# Reshaping a minibinder against UPF0235 protein A2401_02300

Our target is the bacterial UPF0235 protein A2401_02300.

Target sequence: MRINVNAKPNAREEKVEKIDEQNYVVSVKEPPIKGKANEAIRNALAVYFKIGSSRVKIVSGYSSRNKIVEITQQQNC

Starting minibinder: SKKQIKILRKLIKDLKREKKEAKRNIKRNKKKIKRLKKEKPSKDNKDIIRFLKTMIKLLKREIRKVNKKIDKYEKKIIRLKNA

Computed backbone of the complex, before any changes:
Amino acid sequence: MRINVNAKPNAREEKVEKIDEQNYVVSVKEPPIKGKANEAIRNALAVYFKIGSSRVKIVSGYSSRNKIVEITQQQNC
Amino acid sequence: SKKQIKILRKLIKDLKREKKEAKRNIKRNKKKIKRLKKEKPSKDNKDIIRFLKTMIKLLKREIRKVNKKIDKYEKKIIRLKNA
Repeated sequence: MRINVNAKPNAREEKVEKIDEQNYVVSVKEPPIKGKANEAIRNALAVYFKIGSSRVKIVSGYSSRNKIVEITQQQNC
Repeated sequence: SKKQIKILRKLIKDLKREKKEAKRNIKRNKKKIKRLKKEKPSKDNKDIIRFLKTMIKLLKREIRKVNKKIDKYEKKIIRLKNA
């Protein structure tokens, strides 16, 4: 399953907001430096979907606030 | 070998499914942009429209990458059949 993510780094709080079935806004406290925000985004989504962080992959938009993220379900692996 | 060709055909099938899903994502985002433009203007709606437009461009780029992978695997199948 792939979702579209609008990232907000340097936020005051960590937050995952669902816009619709495929579009999410993810706020993280970490700066957008050396992958810190990307790791925080993966972890925030893992908590939100109640899955392991290894099942959350940024597949496009690594250096952009707009990303495509893949969510993998365990039973289909 | 026949086993390698079977694996490559499965990978192509999965890539074609991925491409179809990306096309549906683009279509849904275009519909949502159209709906948001009809609502009362707001900063939030303008930010969402900008996000969705950027996502459409990114999804189109991903489709081009998928097409290149499919072409590469199809050519590999031809080479394995001729070996």

Every structure and every change in binding here comes from computation, and none has been measured.

## Glu18Ser/Lys32Phe/Glu62Tyr

We begin with Glu18Ser/Lys32Phe/Glu62Tyr in the binder, and predicted affinity falls sharply. In the starting design, Glu18 and Lys32 form salt bridges with the target's Arg2 and Asp20, while Glu62 hydrogen-bonds to its Ser60. The mutant cannot be placed reliably on the target. Losing those polar pairings is a plausible cause.

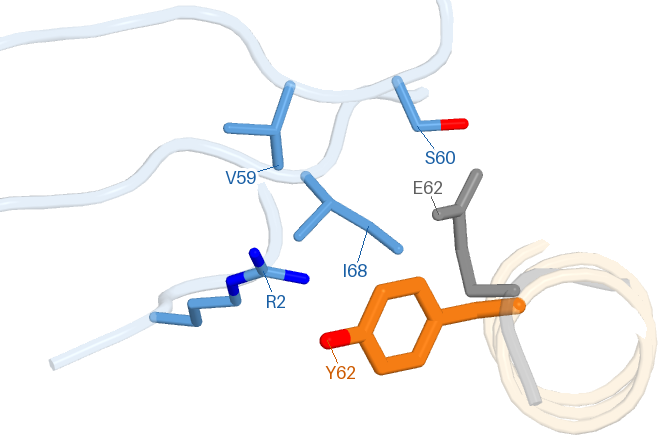
Glu62Tyr laid onto the starting pose, with the old side chain gray, the new one orange, and target Arg2, Val59, Ser60 and Ile68 blue. In every panel, a dashed line is a polar contact in that particular model; a bond that most other predictions lack is treated as absent in the text.

## Glu18His/Leu59Met/Glu62Asp

Glu18His/Leu59Met/Glu62Asp is expected to be a weaker binder than the start. Its position is uncertain, so we reason from the old contacts. Histidine lacks the negative charge that suits target Arg2, aspartate may fall short of target Ser60, and methionine replaces a leucine resting on target Ile68.

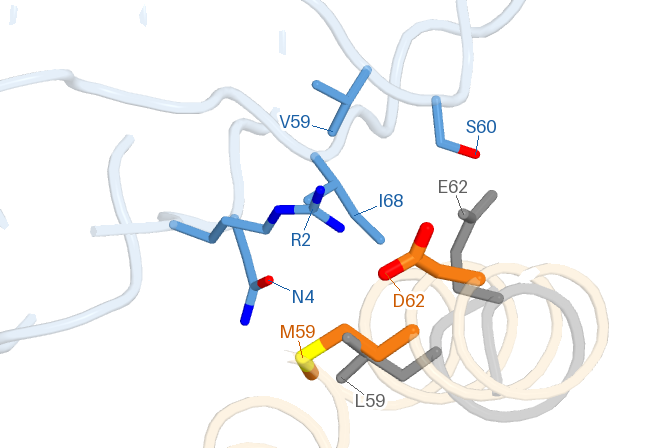
Glu62Asp and Leu59Met overlaid on the starting pose, near target Arg2, Asn4, Ser60 and Ile68.

## Asn25Ile/Phe51Leu/Met55Tyr

With Asn25Ile/Phe51Leu/Met55Tyr, predicted affinity falls steeply, and no dependable complex emerges. Binder Phe51 originally lies across the target's strands, touching Asn4, Val5, Asn6, Ile19, Asn23 and Asn66, with Met55 one helical turn away. Reshaping both may spoil that fit, and isoleucine cannot supply Asn25's hydrogen bond to target Asn4.

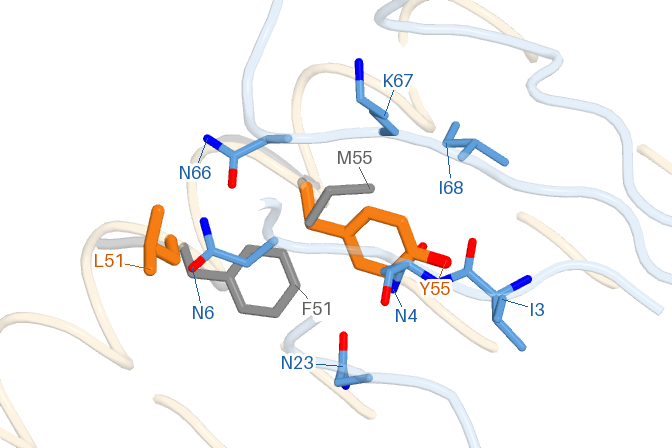
Phe51Leu and Met55Tyr overlaid on the starting pose, near target Asn4, Asn6, Asn23 and Asn66.

## Phe51Met/Leu59Ile

Next comes Phe51Met/Leu59Ile, expected to be a much weaker binder. Both side chains stay hydrophobic, yet the mutant finds no convincing placement. Perhaps the target's strands need the flat ring, or its Ile68 needs leucine's shape. We cannot separate the two here.

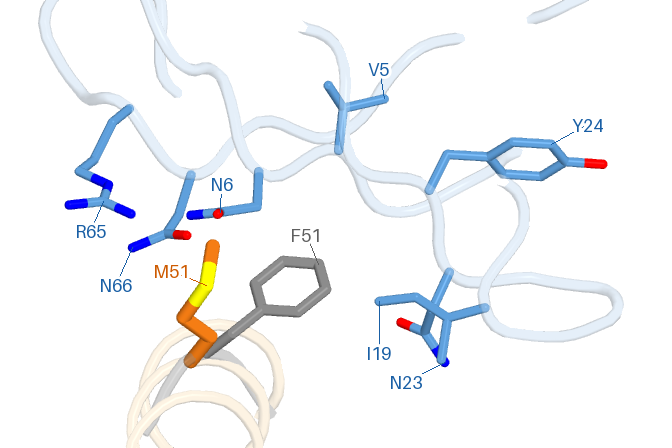
Phe51Met overlaid on the starting pose, among target Val5, Asn6, Ile19 and Asn23.

## Phe51Ile/Glu62Gln

Predicted affinity again falls a long way with Phe51Ile/Glu62Gln. A compact, branched side chain replaces the broad ring, and the partner of target Ser60 loses its charge. We have no trustworthy new contacts, but the recurring loss of Phe51 makes it a suspect.

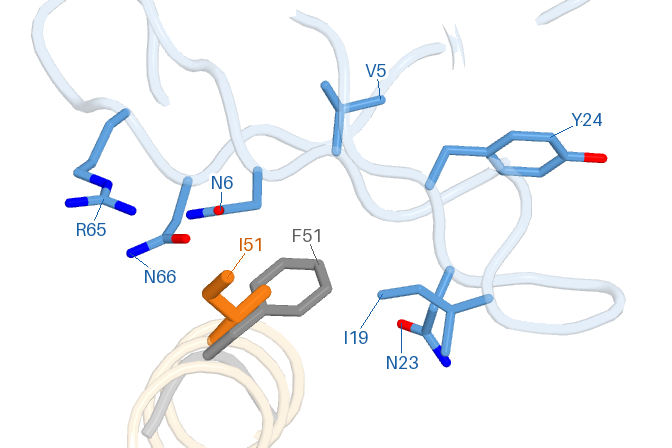
Phe51Ile overlaid on the starting pose, among target Val5, Asn6, Ile19 and Asn23.

## Thr54Ala/Lys76Arg

With Thr54Ala/Lys76Arg, predicted affinity rises sharply, and we carry both substitutions into the running best. Ala54, on the second helix, touches target Asn66 as threonine did, while binder Phe51 loses its contact with that residue. Position 76 has no lasting target contact before or after. Alanine may relieve crowding or steady the helix, but the contacts do not explain the gain, and neither substitution is tested alone.

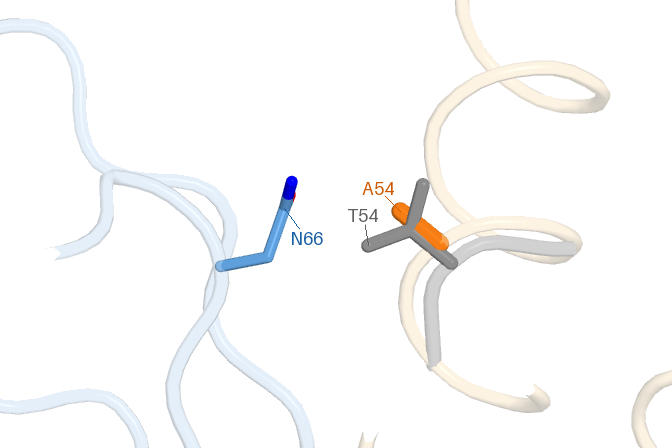
Thr54Ala beside target Asn66.

## Lys32Leu/Ala54Ser

Lys32Leu/Ala54Ser leaves predicted affinity about where it is, so the running best stands. Leucine gives up the salt bridge to target Asp20, serine only grazes target Asn66, and binder Leu58 leaves target Ser60. That salt bridge appears dispensable here, perhaps because water competes well for exposed charges.

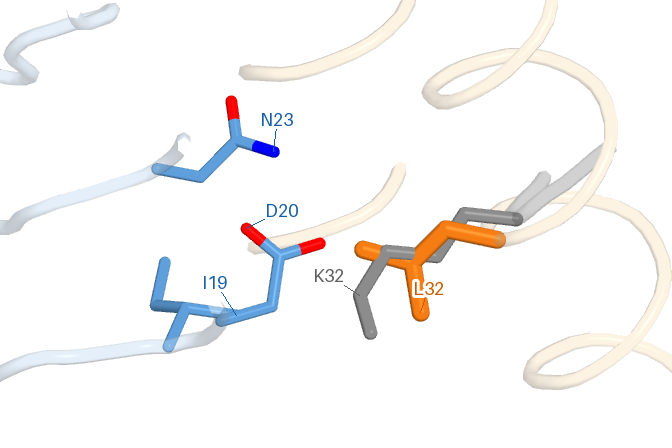
Lys32Leu near target Ile19, Asp20 and Asn23.

## Leu52Tyr/Met55Phe

The Leu52Tyr/Met55Phe mutant is expected to be a far weaker binder. In the running best, Leu52 just brushes target Asn23, and Met55 fits against target Asn4, Asn66 and Lys67. Rigid rings may be too bulky for these spaces, although the mutant's placement is too uncertain to show it.

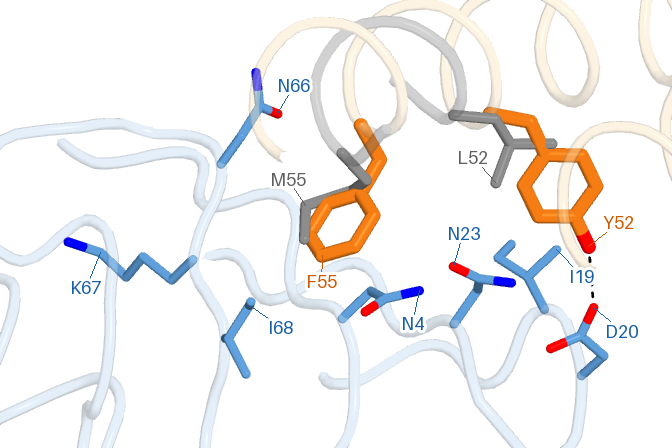
Met55Phe and Leu52Tyr with target Asn4, Asn23, Asn66 and Lys67.

## Leu59Met/Glu62Gly

For Leu59Met/Glu62Gly, predicted affinity falls heavily. Methionine only skims target Ile68, where leucine sat against it, and glycine has no side chain to bond with target Ser60. Binder Met55 also loses target Lys67. Glycine's flexibility could loosen the helix as well.

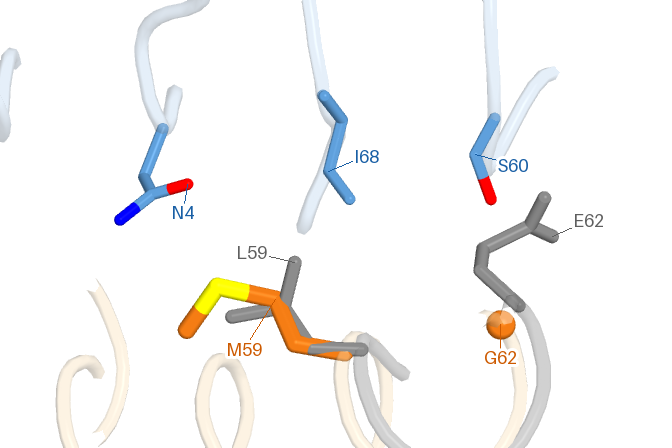
Leu59Met and Glu62Gly facing target Asn4, Ser60 and Ile68.

## Asp44Arg/Leu59Asn/Glu62Tyr

Now take Asp44Arg/Leu59Asn/Glu62Tyr: predicted affinity falls. Yet Arg44 gains a salt bridge to target Glu17, Asn59 hydrogen-bonds to target Asn4, and Tyr62 trades target Ser60 for Arg2 and Ile68. New contacts need not add up to a better design. The trade at position 62 may cost more than the others return.

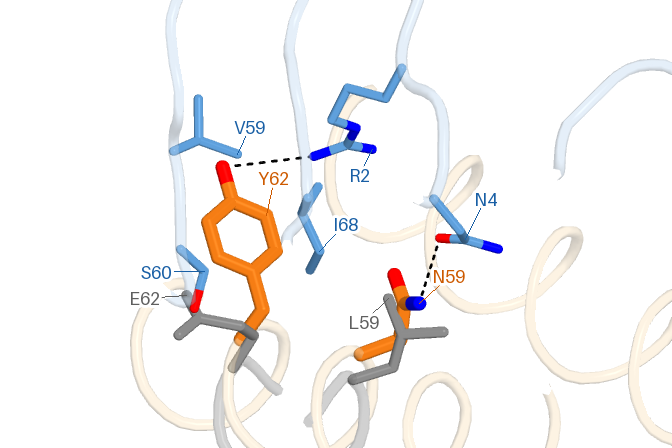
Glu62Tyr and Leu59Asn with target Arg2, Asn4, Ser60 and Ile68.

## Asn25Arg/Ala54Val

Asn25Arg/Ala54Val is expected to be a much weaker binder, and its docking is unresolved. A long, charged arginine replaces the small amide bonded to target Asn4. Valine, branched like the original threonine, puts bulk back beside target Asn66. Either could be responsible.

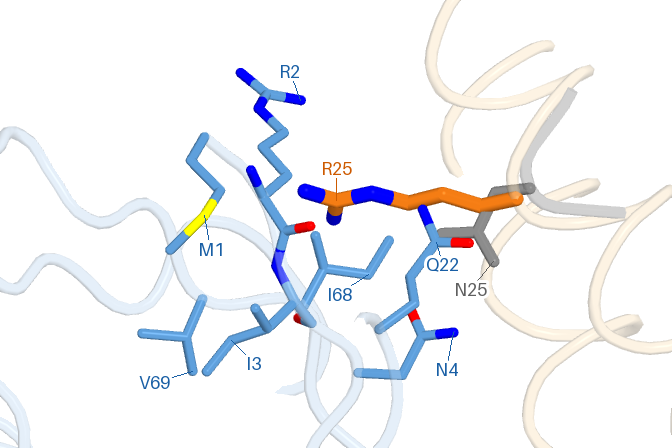
Asn25Arg overlaid on the running best's pose, near target Arg2, Asn4 and Gln22.

## Glu21Asp/Asp44Arg

Predicted affinity rises with Glu21Asp/Asp44Arg, and both substitutions join the running best. Neither original residue holds a steady target contact, and Asp21 still has none. Arg44, longer than aspartate and opposite in charge, reaches target Glu17. That salt bridge is the likely benefit, though it also appears in the weaker Asp44Arg/Leu59Asn/Glu62Tyr mutant, where it may be outweighed.

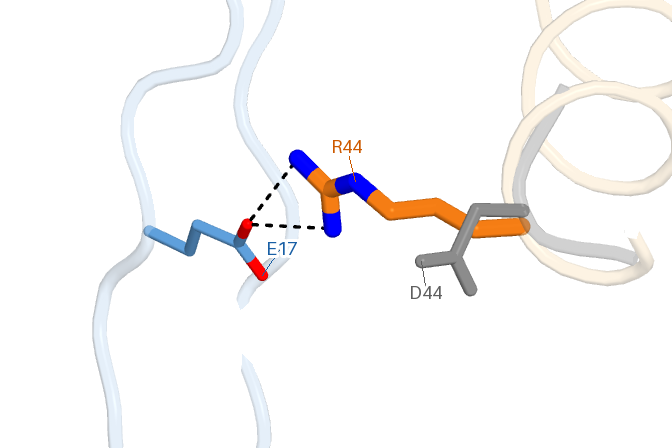
Asp44Arg beside target Glu17.

## Glu18Ser/Lys43Ala/Glu62Tyr

Glu18Ser/Lys43Ala/Glu62Tyr brings a large fall in predicted affinity. Ser18 offers target Arg2 a hydrogen bond in place of a salt bridge, and Tyr62 again leaves target Ser60 for Arg2. Position 43 stays out of steady contact. A new salt bridge from binder Asp47 to target Lys8 apparently cannot make up for the lost glutamates.

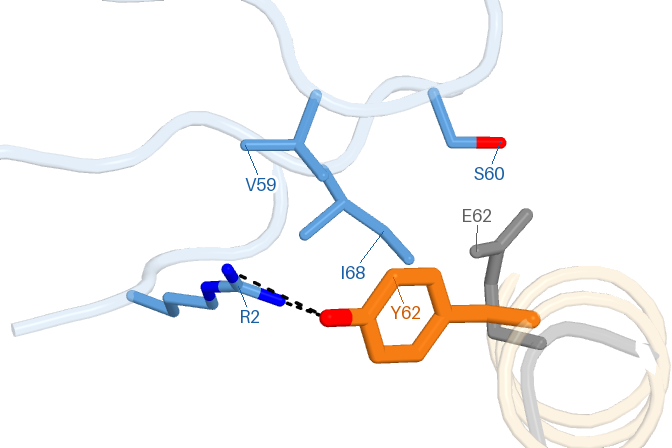
Glu62Tyr with target Arg2, Val59, Ser60 and Ile68.

## Lys32Phe/Glu62Tyr

Lys32Phe/Glu62Tyr is expected to be a far weaker binder too. Phe32 rests on target Ile19 and Asp20 without the salt bridge, and Tyr62 makes the same switch to target Arg2. Meanwhile, binder Phe51 and Leu58 lose target Ile19 and Ser60, respectively. Every mutant carrying Tyr62 has fared worse, which suggests that its ring suits this spot poorly.

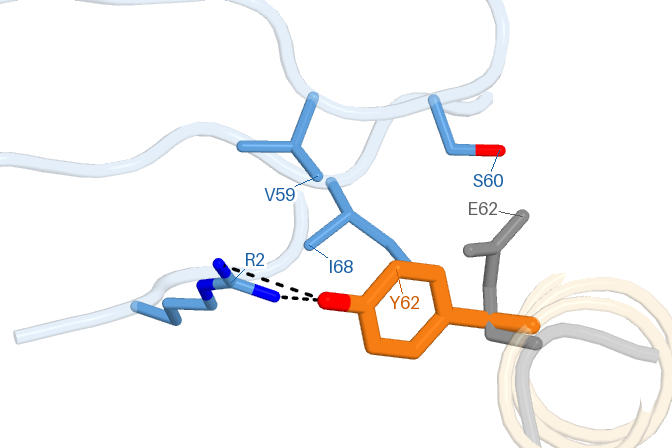
Glu62Tyr beside target Arg2, Val59, Ser60 and Ile68.

## Phe51Met/Ala54Ser

With Phe51Met/Ala54Ser, predicted affinity falls sharply. Met51 keeps the target's Asn6 and Ile19 but loses its Asn4, Val5 and Asn23, while Ser54 scarcely reaches its Asn66. Because serine was tolerated alongside Lys32Leu, the missing ring is the likelier cause. A slender chain seems unable to cover the same surface.

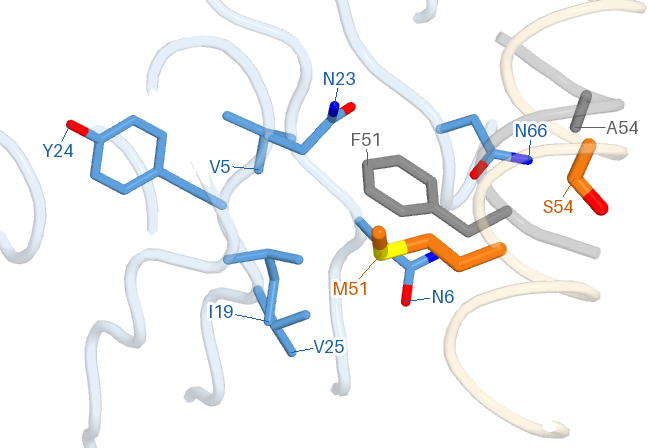
Phe51Met and Ala54Ser with target Val5, Asn6, Ile19, Asn23 and Asn66.

## Asp14Lys/Arg28Lys/Leu59Asn

Asp14Lys/Arg28Lys/Leu59Asn is expected to be a stronger binder and becomes the running best. Asn59 exchanges hydrophobic contact with target Ile68 for a hydrogen bond to target Asn4. Lys28 leans on Gln22 in a target loop, giving up arginine's hydrogen bond, while binder Asn25 and Asn29 gain bonds to that glutamine. Position 14 has no steady contact either way. Amides both donate and accept hydrogen bonds, so this network plausibly helps, though no single substitution can take the credit.

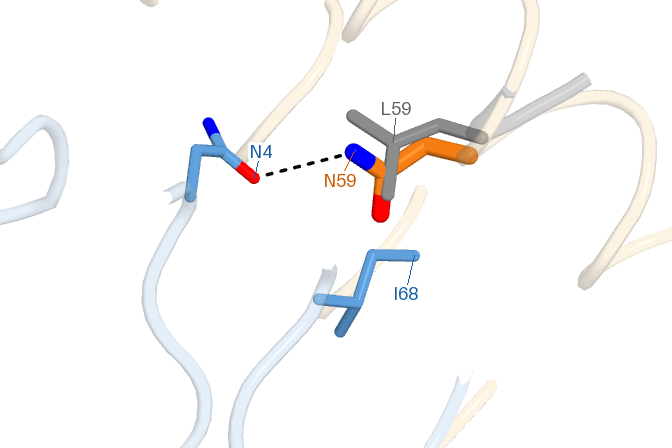
Leu59Asn near target Asn4 and Ile68.

## Lys16Tyr/Met55Ala/Lys68Arg

Predicted affinity hardly moves with Lys16Tyr/Met55Ala/Lys68Arg, and we keep the running best. Ala55 retains target Asn4 but loses Asn66 and Lys67, while binder positions 16 and 68 remain without lasting contacts. Binder Phe51 picks up target Tyr24 and Val25, which may compensate. Position 55 seems to accept shrinking more readily than an aromatic ring.

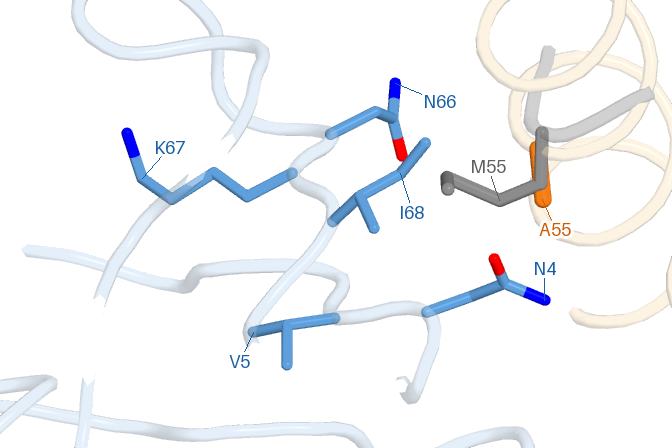
Met55Ala with target Asn4, Val5, Asn66, Lys67 and Ile68.

## Lys32Phe/Ile56Val

Lys32Phe/Ile56Val is expected to bind about as well as the running best and is not carried forward. Phe32 replaces the salt bridge with packing against target Ile19 and Asp20, perhaps an even trade. Neither residue at 56 holds a target contact. This tolerance strengthens our suspicion of Tyr62 in Lys32Phe/Glu62Tyr.

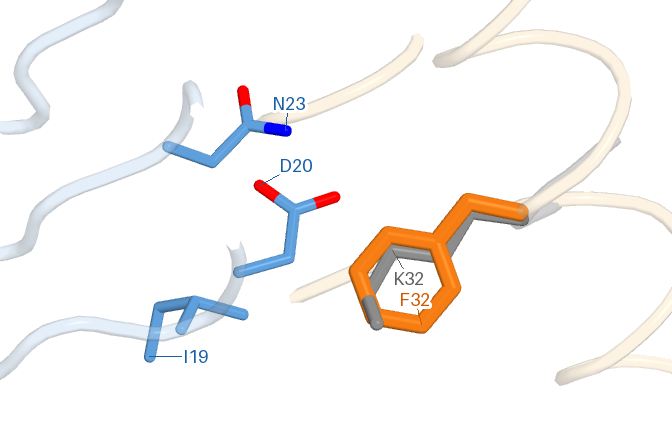
Lys32Phe near target Ile19, Asp20 and Asn23.

## The resulting design and what the target wants

The overall best carries Asp14Lys/Glu21Asp/Arg28Lys/Asp44Arg/Thr54Ala/Leu59Asn/Lys76Arg. It is expected to be a much stronger binder than the start, with a confidently modelled interface.

Final sequence: SKKQIKILRKLIKKLKREKKDAKRNIKKNKKKIKRLKKEKPSKRNKDIIRFLKAMIKLNKREIRKVNKKIDKYEKRIIRLKNA

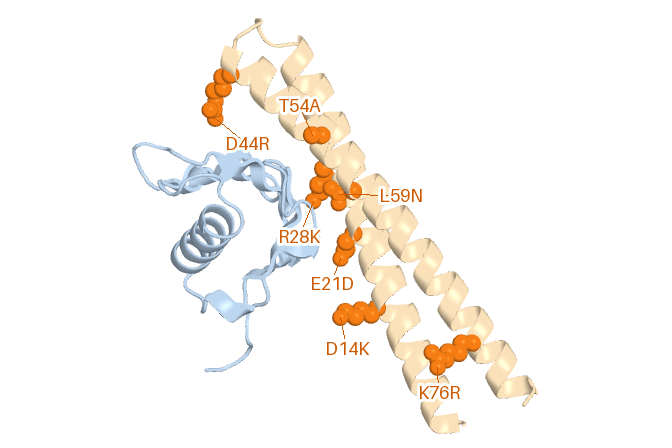
The final complex, with the target pale blue, the binder pale orange and the side chains that differ from the start as orange spheres.

So what do the predictions favor? On the binder's second helix, they favor Phe51 spread across the target's strands, with Met55 and Leu58 covering the region around target Lys67. Every mutant that replaces Phe51 does much worse, although each carries other substitutions. They also favor a small residue at 54, facing target Asn66.

Around that center, the favored chemistry is polar. Binder Glu18 pairs with target Arg2, Arg44 with target Glu17, and Glu62 with target Ser60. Binder asparagines at 25, 29 and 59 meet the target's own amides, Asn4, Gln22 and Asn23. Position 32 appears permissive, accepting lysine, leucine or phenylalanine.

Finally, the predictions argue against giving up the binder's Phe51 or Glu62, even when a tyrosine at 62 makes new contacts. More tentatively, they favor keeping Glu18 and Asn25, and avoiding branched side chains at 54 and aromatic rings at 55.